The binder covers a surface of short helical segments and neighbouring loops on an RsiV family protein from Acetobacterium wieringae. It is a 124-residue nanobody (VHH) with three binding loops, CDR1 to CDR3. All structures and outcomes are computed rather than measured, so every statement about binding is a prediction.

Target sequence: MTQEQYRYSGGAHGNSEITAHSFGTRTGDELLLGDLLAIPDSQISTKLTAEFQQLKNTDPNYSDIDLTAIAGKLGTNSPYYLTTTGVCVFFNPYEVAPGAVGRVELIIPYTRTDLLVEVETLI

Starting binder: QVQLQQSGGGLVQAGGSLRLSCAASGRTYAIRNMGWFRQAPGKEREFVGGIQLRSGTITYADSVRGRFTISRDDAKATVYLQMNSLKPEDTAVYYCATNNRVFFGTSPSDWKIWGQGTQVTVSS

Backbone model:
């Protein structure tokens, strides 16, 4: 089997090197965040906001993230990229936190089969 | 966890038709792909056709293209295999299967959860 590339589109951001990570296909179709999740589309915001809640509670750098703003922005087409350990869902500075927080990132480990489908290619 | 319950099948004369059903229960929203395989006596399990549930893309094995049709009823979490113009060489145990991969291959090893199997016998 030929290894396929998967691609997604994310937004540009002013102070981060993180952009939409290319996870392309042979057909050129883009994969949305919802395509990688083992979650009904209607539950994406609720389920992932709970993960950001845990970050807010356990990471001193994230004590000031705005969970209401996060919940309002999460959906099937939210920006993400792939890392060696998981899918990173992110917000740019100022989107959901004061500027001092900077970039807000949630890494969903590939071991979270309750949240992620099986992803064929790692970076 | 996902379970698959198959129904349909039986004995039919060549040229006839049958419809197989595969009903999923449990954590069905996590299913990405549904596939049909068949196994004739003394042969390996072979791919018949499959559907990617989010895109609706359907793939058929060449031996059944134009005769078999996959459809679905999302409200019932059920996928169907409509088999028309049946031939004696279509005689086999038919299995449905699922996985939660982004895409699927035609190898049985790509598929994680299997139905119990349904006998289809096509007499001449």
């Amino acid at each position: 089997m030929t290894q396929e590339q998967y691609r997604y589109s994310g937004g540009a951001h002013g102070n981060s090197e993180i952009t939409a990570h290319s996870f392309g296909t042979r057909t050129g179709d883009e994969l949305l965040l919802g395509d990688l999740l083992a979650i009904p589309d209607s539950q994406i915001s609720t389920k992932l906001t709970a993960e950001f809640q845990q970050l807010k509670n356990t990471d001193p750098n994230y004590s000031d993230i705005d969970l209401t703003a996060i919940a309002g922005k999460l959906g099937t087409n939210s920006p993400y990229y792939l890392t060696t350990t998981g899918v990173c869902v992110f917000f740019n500075p100022y989107e959901v936190a004061p500027g001092a927080v900077g970039r807000v990132e949630l890494i969903i480990p590939y071991t979270r089969t309750d949240l992620l489908v099986e992803v064929e290619t790692l970076i | 966890q996902v379970q698959l319950q198959q129904s349909g099948g039986g004995l039919v004369q060549a040229g006839g038709s049958l419809r197989l059903s595969c009903a999923a229960s449990g954590r069905t929203y996590a299913i990405r792909n549904m596939g049909w395989f068949r196994q004739a006596p003394g042969k390996e399990r072979e791919f018949v056709g499959g559907i990617q549930l989010r895109s609706g893309t359907i793939t058929y094995a060449d031996s059944v293209r134009g005769r078999f049709t996959i459809s679905r009823d999302d409200a019932k979490a059920t996928v169907y295999l409509q088999m028309n113009s049946l031939k004696p060489e279509d005689t086999a145990v038919y299995y449905c299967a699922t996985n939660n991969r982004v895409f699927f291959g035609t190898s049985p090893s790509d598929w994680k959860i299997w139905g119990q199997g349904t006998q289809v016998t096509v007499s001449s």

Numbering is sequential along each chain and follows no antibody scheme. Each trial mutates the parent, the best design so far. The first parent is the starting binder, which has no reliably modelled position on the target.

## Trial 1: Arg32Phe

After Arg32Phe in CDR1, the binder is predicted to lose affinity relative to the parent. An aromatic ring replaces a charged hydrogen-bond donor, but neither design docks reliably, so contacts cannot explain the loss. Arg32 stays.

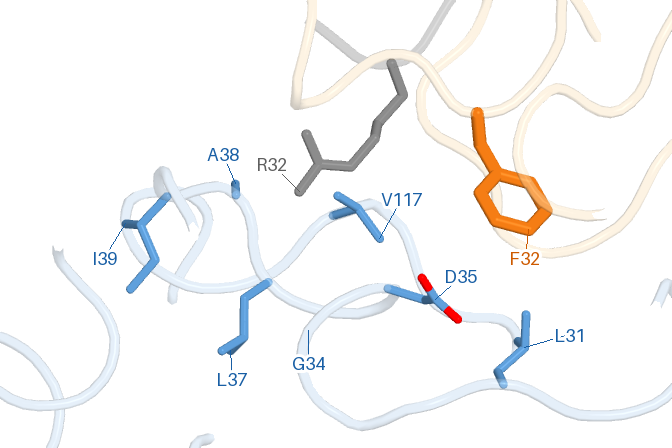
Arg32Phe near target Gly34, Asp35, Leu37 and Val117, with the old side chain gray, the new one orange and target residues blue. Only one of the repeated predictions is pictured each time, with dashes for its possible hydrogen bonds; the text follows the consensus of the predictions, so the two can differ.

## Trial 2: Tyr29Lys

Tyr29Lys in CDR1, compared with the parent, is predicted to reduce affinity. A flexible, charged chain replaces a broad ring, and the placement remains too uncertain to interpret. Tyr29 is retained.

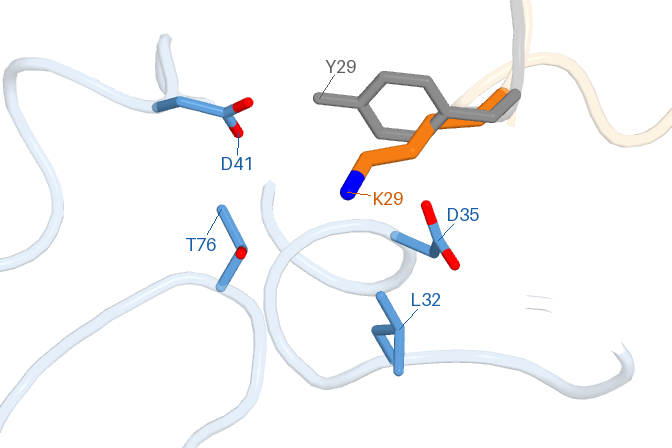
Tyr29Lys, with the old binder overlaid on the new pose, near target Leu32, Asp35, Asp41 and Thr76.

## Trial 3: Ser55Arg/Asn99Thr

The Ser55Arg/Asn99Thr variant is expected to bind more strongly than the parent. The binder now takes a defined position, with Arg55 in CDR2 forming a salt bridge to target Asp35, while Thr99 in CDR3 makes no persistent contact. Charge pairing is a plausible cause, although neither mutation is tested alone. Both are carried forward.

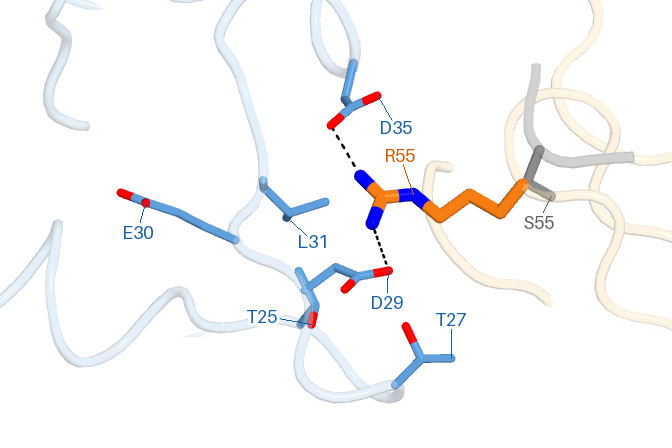
Ser55Arg near target Asp29, Glu30, Leu31 and Asp35.

## Trial 4: Ile31Met

With Ile31Met in CDR1, the model shows a gain in affinity over the parent. Neither side chain touches the target consistently, so any benefit may be indirect, perhaps through the shape of the loop. Met31 is kept.

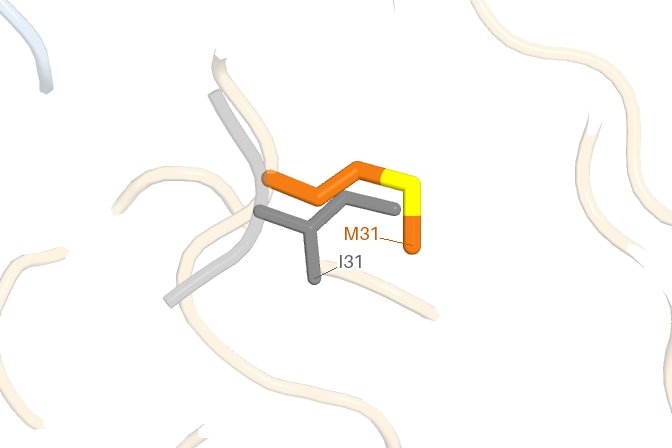
Ile31Met, with no target residue near enough to draw.

## Trial 5: Ala30Tyr/Asn100Lys

Ala30Tyr/Asn100Lys is predicted to reduce affinity sharply. In the parent, Ala30 in CDR1 rests against target Ala38, and Asn100 in CDR3 forms a backbone-to-backbone hydrogen bond with target Glu118. The variant no longer docks reliably. Tyrosine may be too bulky, or lysine may disturb the backbone pairing, but the effects cannot be separated. Neither is kept.

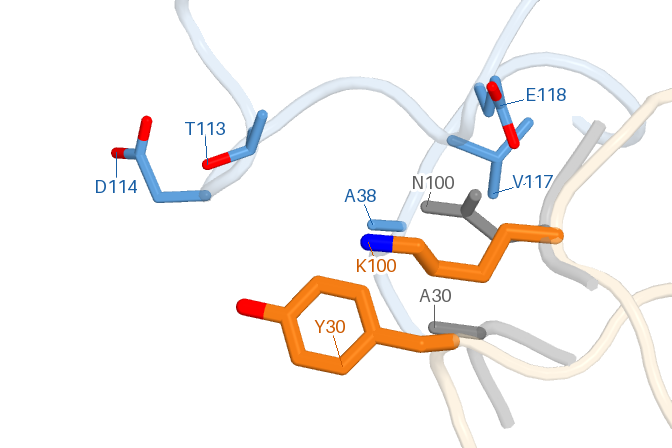
Ala30Tyr/Asn100Lys near target Ala38, Val117 and Glu118.

## Trial 6: Ala30Val

The Ala30Val variant is modelled as binding more strongly than the parent. Like alanine, valine packs against target Ala38, and its extra methyl groups probably fill this small nonpolar contact more completely. Val30 joins the parent.

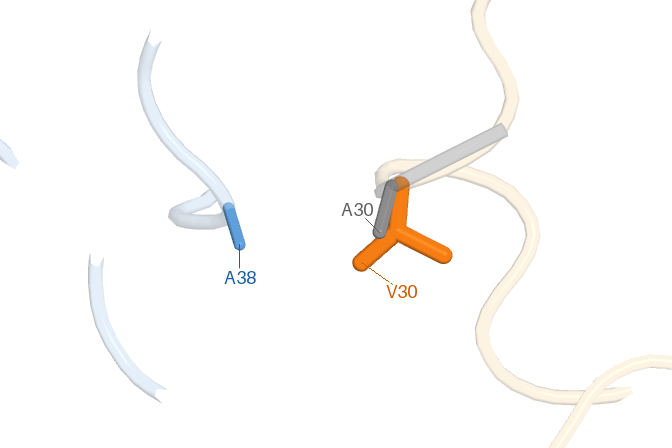
Ala30Val beside target Ala38.

## Trial 7: Tyr29Phe/Phe103Tyr

After Tyr29Phe/Phe103Tyr, the binder shows a large predicted loss in affinity. Phe29 preserves the tyrosine's packing on target Ala38, Ile39 and Pro40. In CDR3, Tyr103 still meets target Arg26 and Leu31 but exchanges Leu122 for Thr25 and Glu120. One ring loses a hydroxyl and the other gains one, and the contacts do not reveal which is costly. The parent is unchanged.

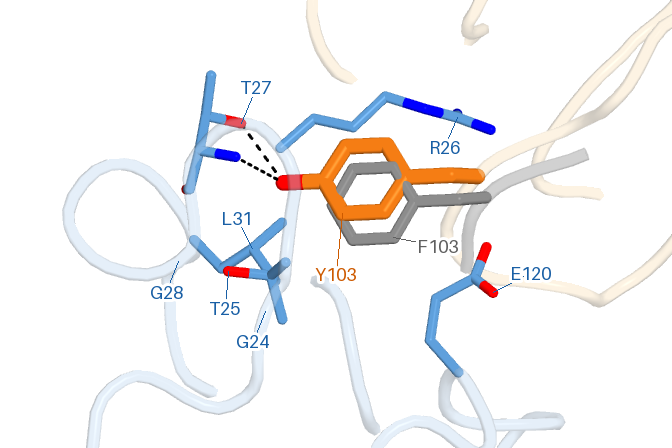
Phe103Tyr near target Thr25, Arg26, Leu31 and Glu120.

## Trial 8: Arg55Ser/Arg101Phe

Arg55Ser/Arg101Phe, compared with the parent, is predicted to reduce affinity greatly. Arg55 forms salt bridges with target Asp29 and Asp35, packs on Asp29 and Leu31, and hydrogen-bonds to the Glu30 backbone; serine keeps none of this. In CDR3, Phe101 still packs on target Glu118 and adds Thr121, but loses the arginine's salt bridge to Glu120. Removing positive charge from an acidic interface likely explains the loss. Both arginines stay.

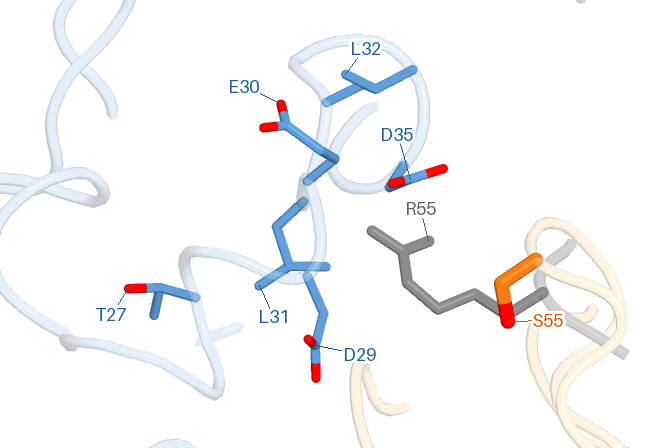
Arg55Ser near target Asp29, Glu30, Leu31 and Asp35.

## Trial 9: Arg54Ser

The Arg54Ser variant is expected to bind far more weakly. Arg54 in CDR2 lies against target Asp35 and forms salt bridges with Asp35 and Asp41. With the short, neutral serine there is no dependable pose, suggesting that this arginine anchors the binder. Arg54 is retained.

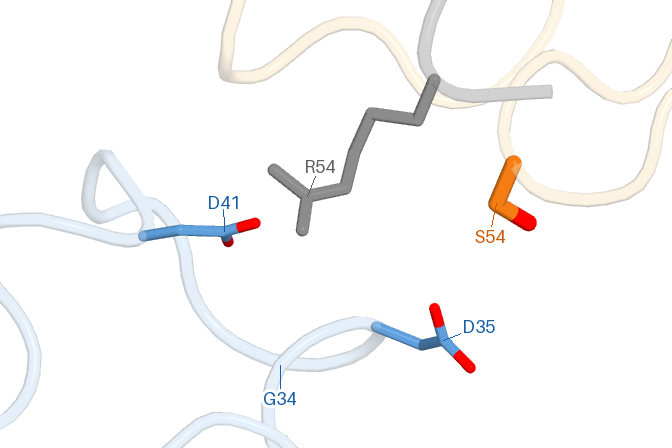
Arg54Ser near target Gly34, Asp35 and Asp41.

## Trial 10: Arg55Tyr/Phe103Asp

After Arg55Tyr/Phe103Asp, computed affinity falls far below the parent's. The binder shifts, and neither new residue holds a contact. Tyrosine cannot reproduce the salt bridges to target Asp29 and Asp35, while aspartate gives up the ring's packing and may be repelled by nearby acidic groups. Either could contribute, and both are discarded.

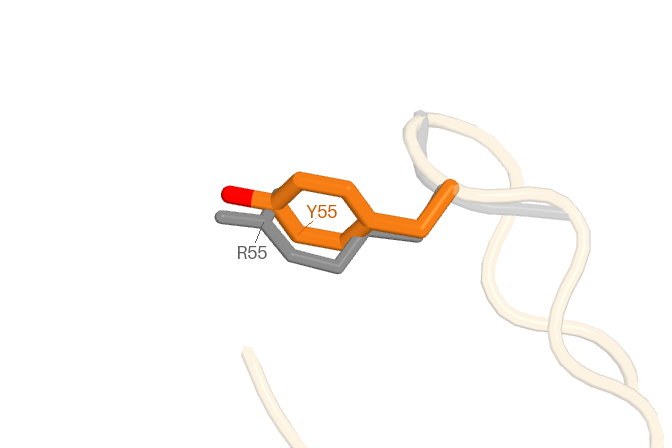
Arg55Tyr, with the old binder overlaid on the new pose and no target residue near enough to draw.

## Trial 11: Arg54Asn

Arg54Asn is predicted to reduce affinity markedly relative to the parent. Asparagine hydrogen-bonds to target Asp35, but the salt bridges to Asp35 and Asp41 disappear, and binder Phe103 loses its packing on target Leu122. Together with the serine result, this suggests that position 54 needs reach and positive charge, beyond polarity alone. Arg54 stays.

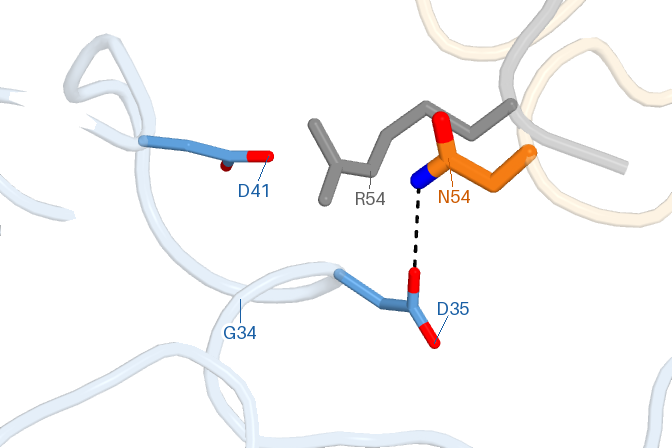
Arg54Asn near target Gly34, Asp35 and Asp41.

## Trial 12: Phe103Lys

The Phe103Lys variant is predicted to bind about as well as the parent. The ring's packing on target Arg26, Leu31 and Leu122 gives way to glancing contact with Leu31 and Glu120. That packing thus appears dispensable, or is offset by placing a positive charge near Glu120. The parent keeps Phe103.

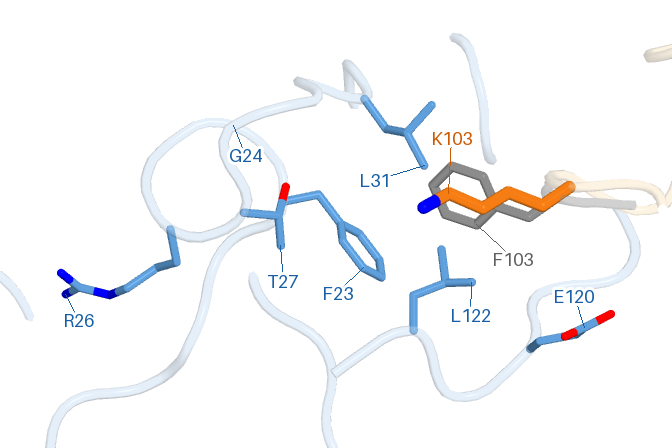
Phe103Lys near target Arg26, Leu31, Glu120 and Leu122.

## Trial 13: Tyr29Phe/Phe104Trp

After Tyr29Phe/Phe104Trp, the model shows a steep loss in affinity. In the parent, Tyr29 packs on target Ala38, Ile39 and Pro40, and the backbone of Phe104 in CDR3 hydrogen-bonds to target Arg26. The variant has no reliable placement. Tyr29Phe also features in the loss in trial 7, which casts suspicion on removing the hydroxyl, but the bulkier tryptophan could be responsible here. Neither is kept.

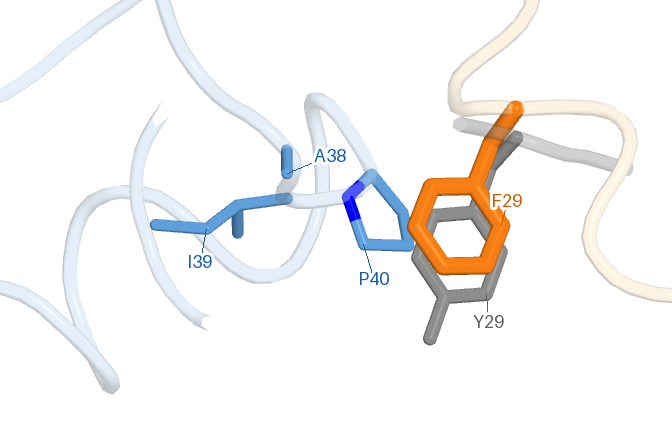
Tyr29Phe near target Ala38, Ile39 and Pro40.

## Trial 14: Tyr29Val

Tyr29Val, compared with the parent, is predicted to reduce affinity substantially, and the binder no longer settles into a clear position. Valine is nonpolar but probably too short to cover target Ala38, Ile39 and Pro40 as the ring does. Tyr29 remains.

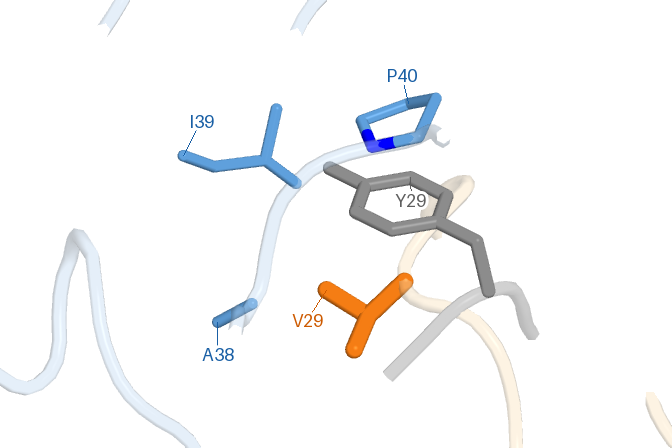
Tyr29Val, overlaid on the parent's pose, near target Ala38, Ile39 and Pro40.

## Trial 15: Phe103Lys/Trp111Tyr

The Phe103Lys/Trp111Tyr variant is expected to bind far more strongly than the parent. Lys103 packs on target Glu120 in place of Arg26, Leu31 and Leu122, and binder Arg55 loses its packing on target Leu31. Position 111 in CDR3 makes no lasting contact as either residue. Because Phe103Lys alone is about neutral, the gain appears to require Trp111Tyr, by itself or in combination, although the contacts do not explain why. Both are carried forward.

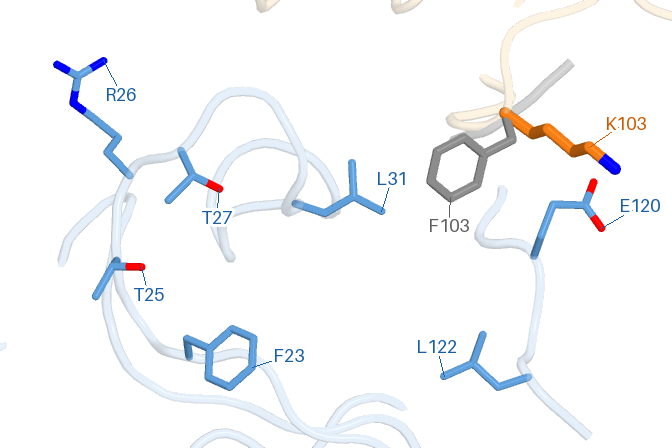
Phe103Lys near target Arg26, Leu31, Glu120 and Leu122.

## The resulting design

The best design carries Ala30Val/Ile31Met/Ser55Arg/Asn99Thr/Phe103Lys/Trp111Tyr. Its interface is modelled with confidence, and its predicted binding is far stronger than that of the starting binder.

Final binder: QVQLQQSGGGLVQAGGSLRLSCAASGRTYVMRNMGWFRQAPGKEREFVGGIQLRRGTITYADSVRGRFTISRDDAKATVYLQMNSLKPEDTAVYYCATTNRVKFGTSPSDYKIWGQGTQVTVSS

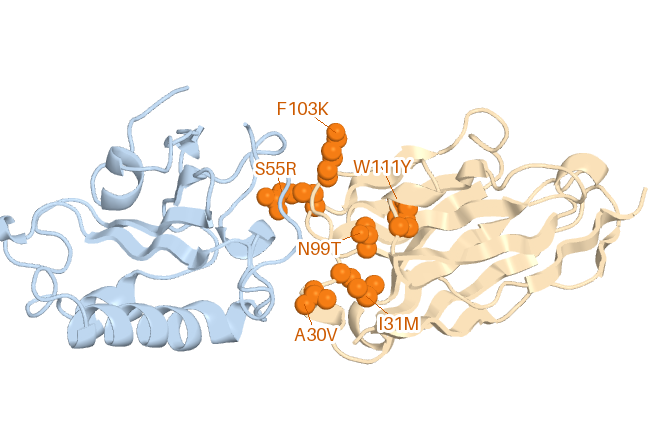
The final complex, with the target pale blue, the binder pale orange and side chains that differ from the start as orange spheres.

## What the predictions favor

The predictions favor long, positively charged side chains against this target's acidic groups. Binder Arg54 pairs with target Asp35 and Asp41, and Arg55 with Asp35, while binder Arg101 and Lys112 pair with target Glu118. Binder Arg32 adds hydrogen bonds to the target backbone at Gly34, Asp35 and Leu37.

The nonpolar stretch from target Ala38 to Pro40 is best served by tyrosine at binder position 29 and a compact valine at position 30. In CDR3, Asn100 and Val102 hydrogen-bond through their backbones to that of target Glu118, so the shape of this segment is probably worth preserving. Position 103 accepts phenylalanine or lysine, and does best as lysine alongside Tyr111. Positions without steady target contacts, such as 31 and 111, also merit attention.

The clearest changes to avoid are short, neutral residues at position 54 and loss of the ring at position 29. Phenylalanine at 32 is also disfavored, though only in the poorly docked starting binder. Removing Arg55 or Arg101, or introducing Phe29, Tyr30, Lys100, Tyr103, Asp103 or Trp104, accompanies large predicted losses, but only in paired mutations, so the individual costs remain uncertain.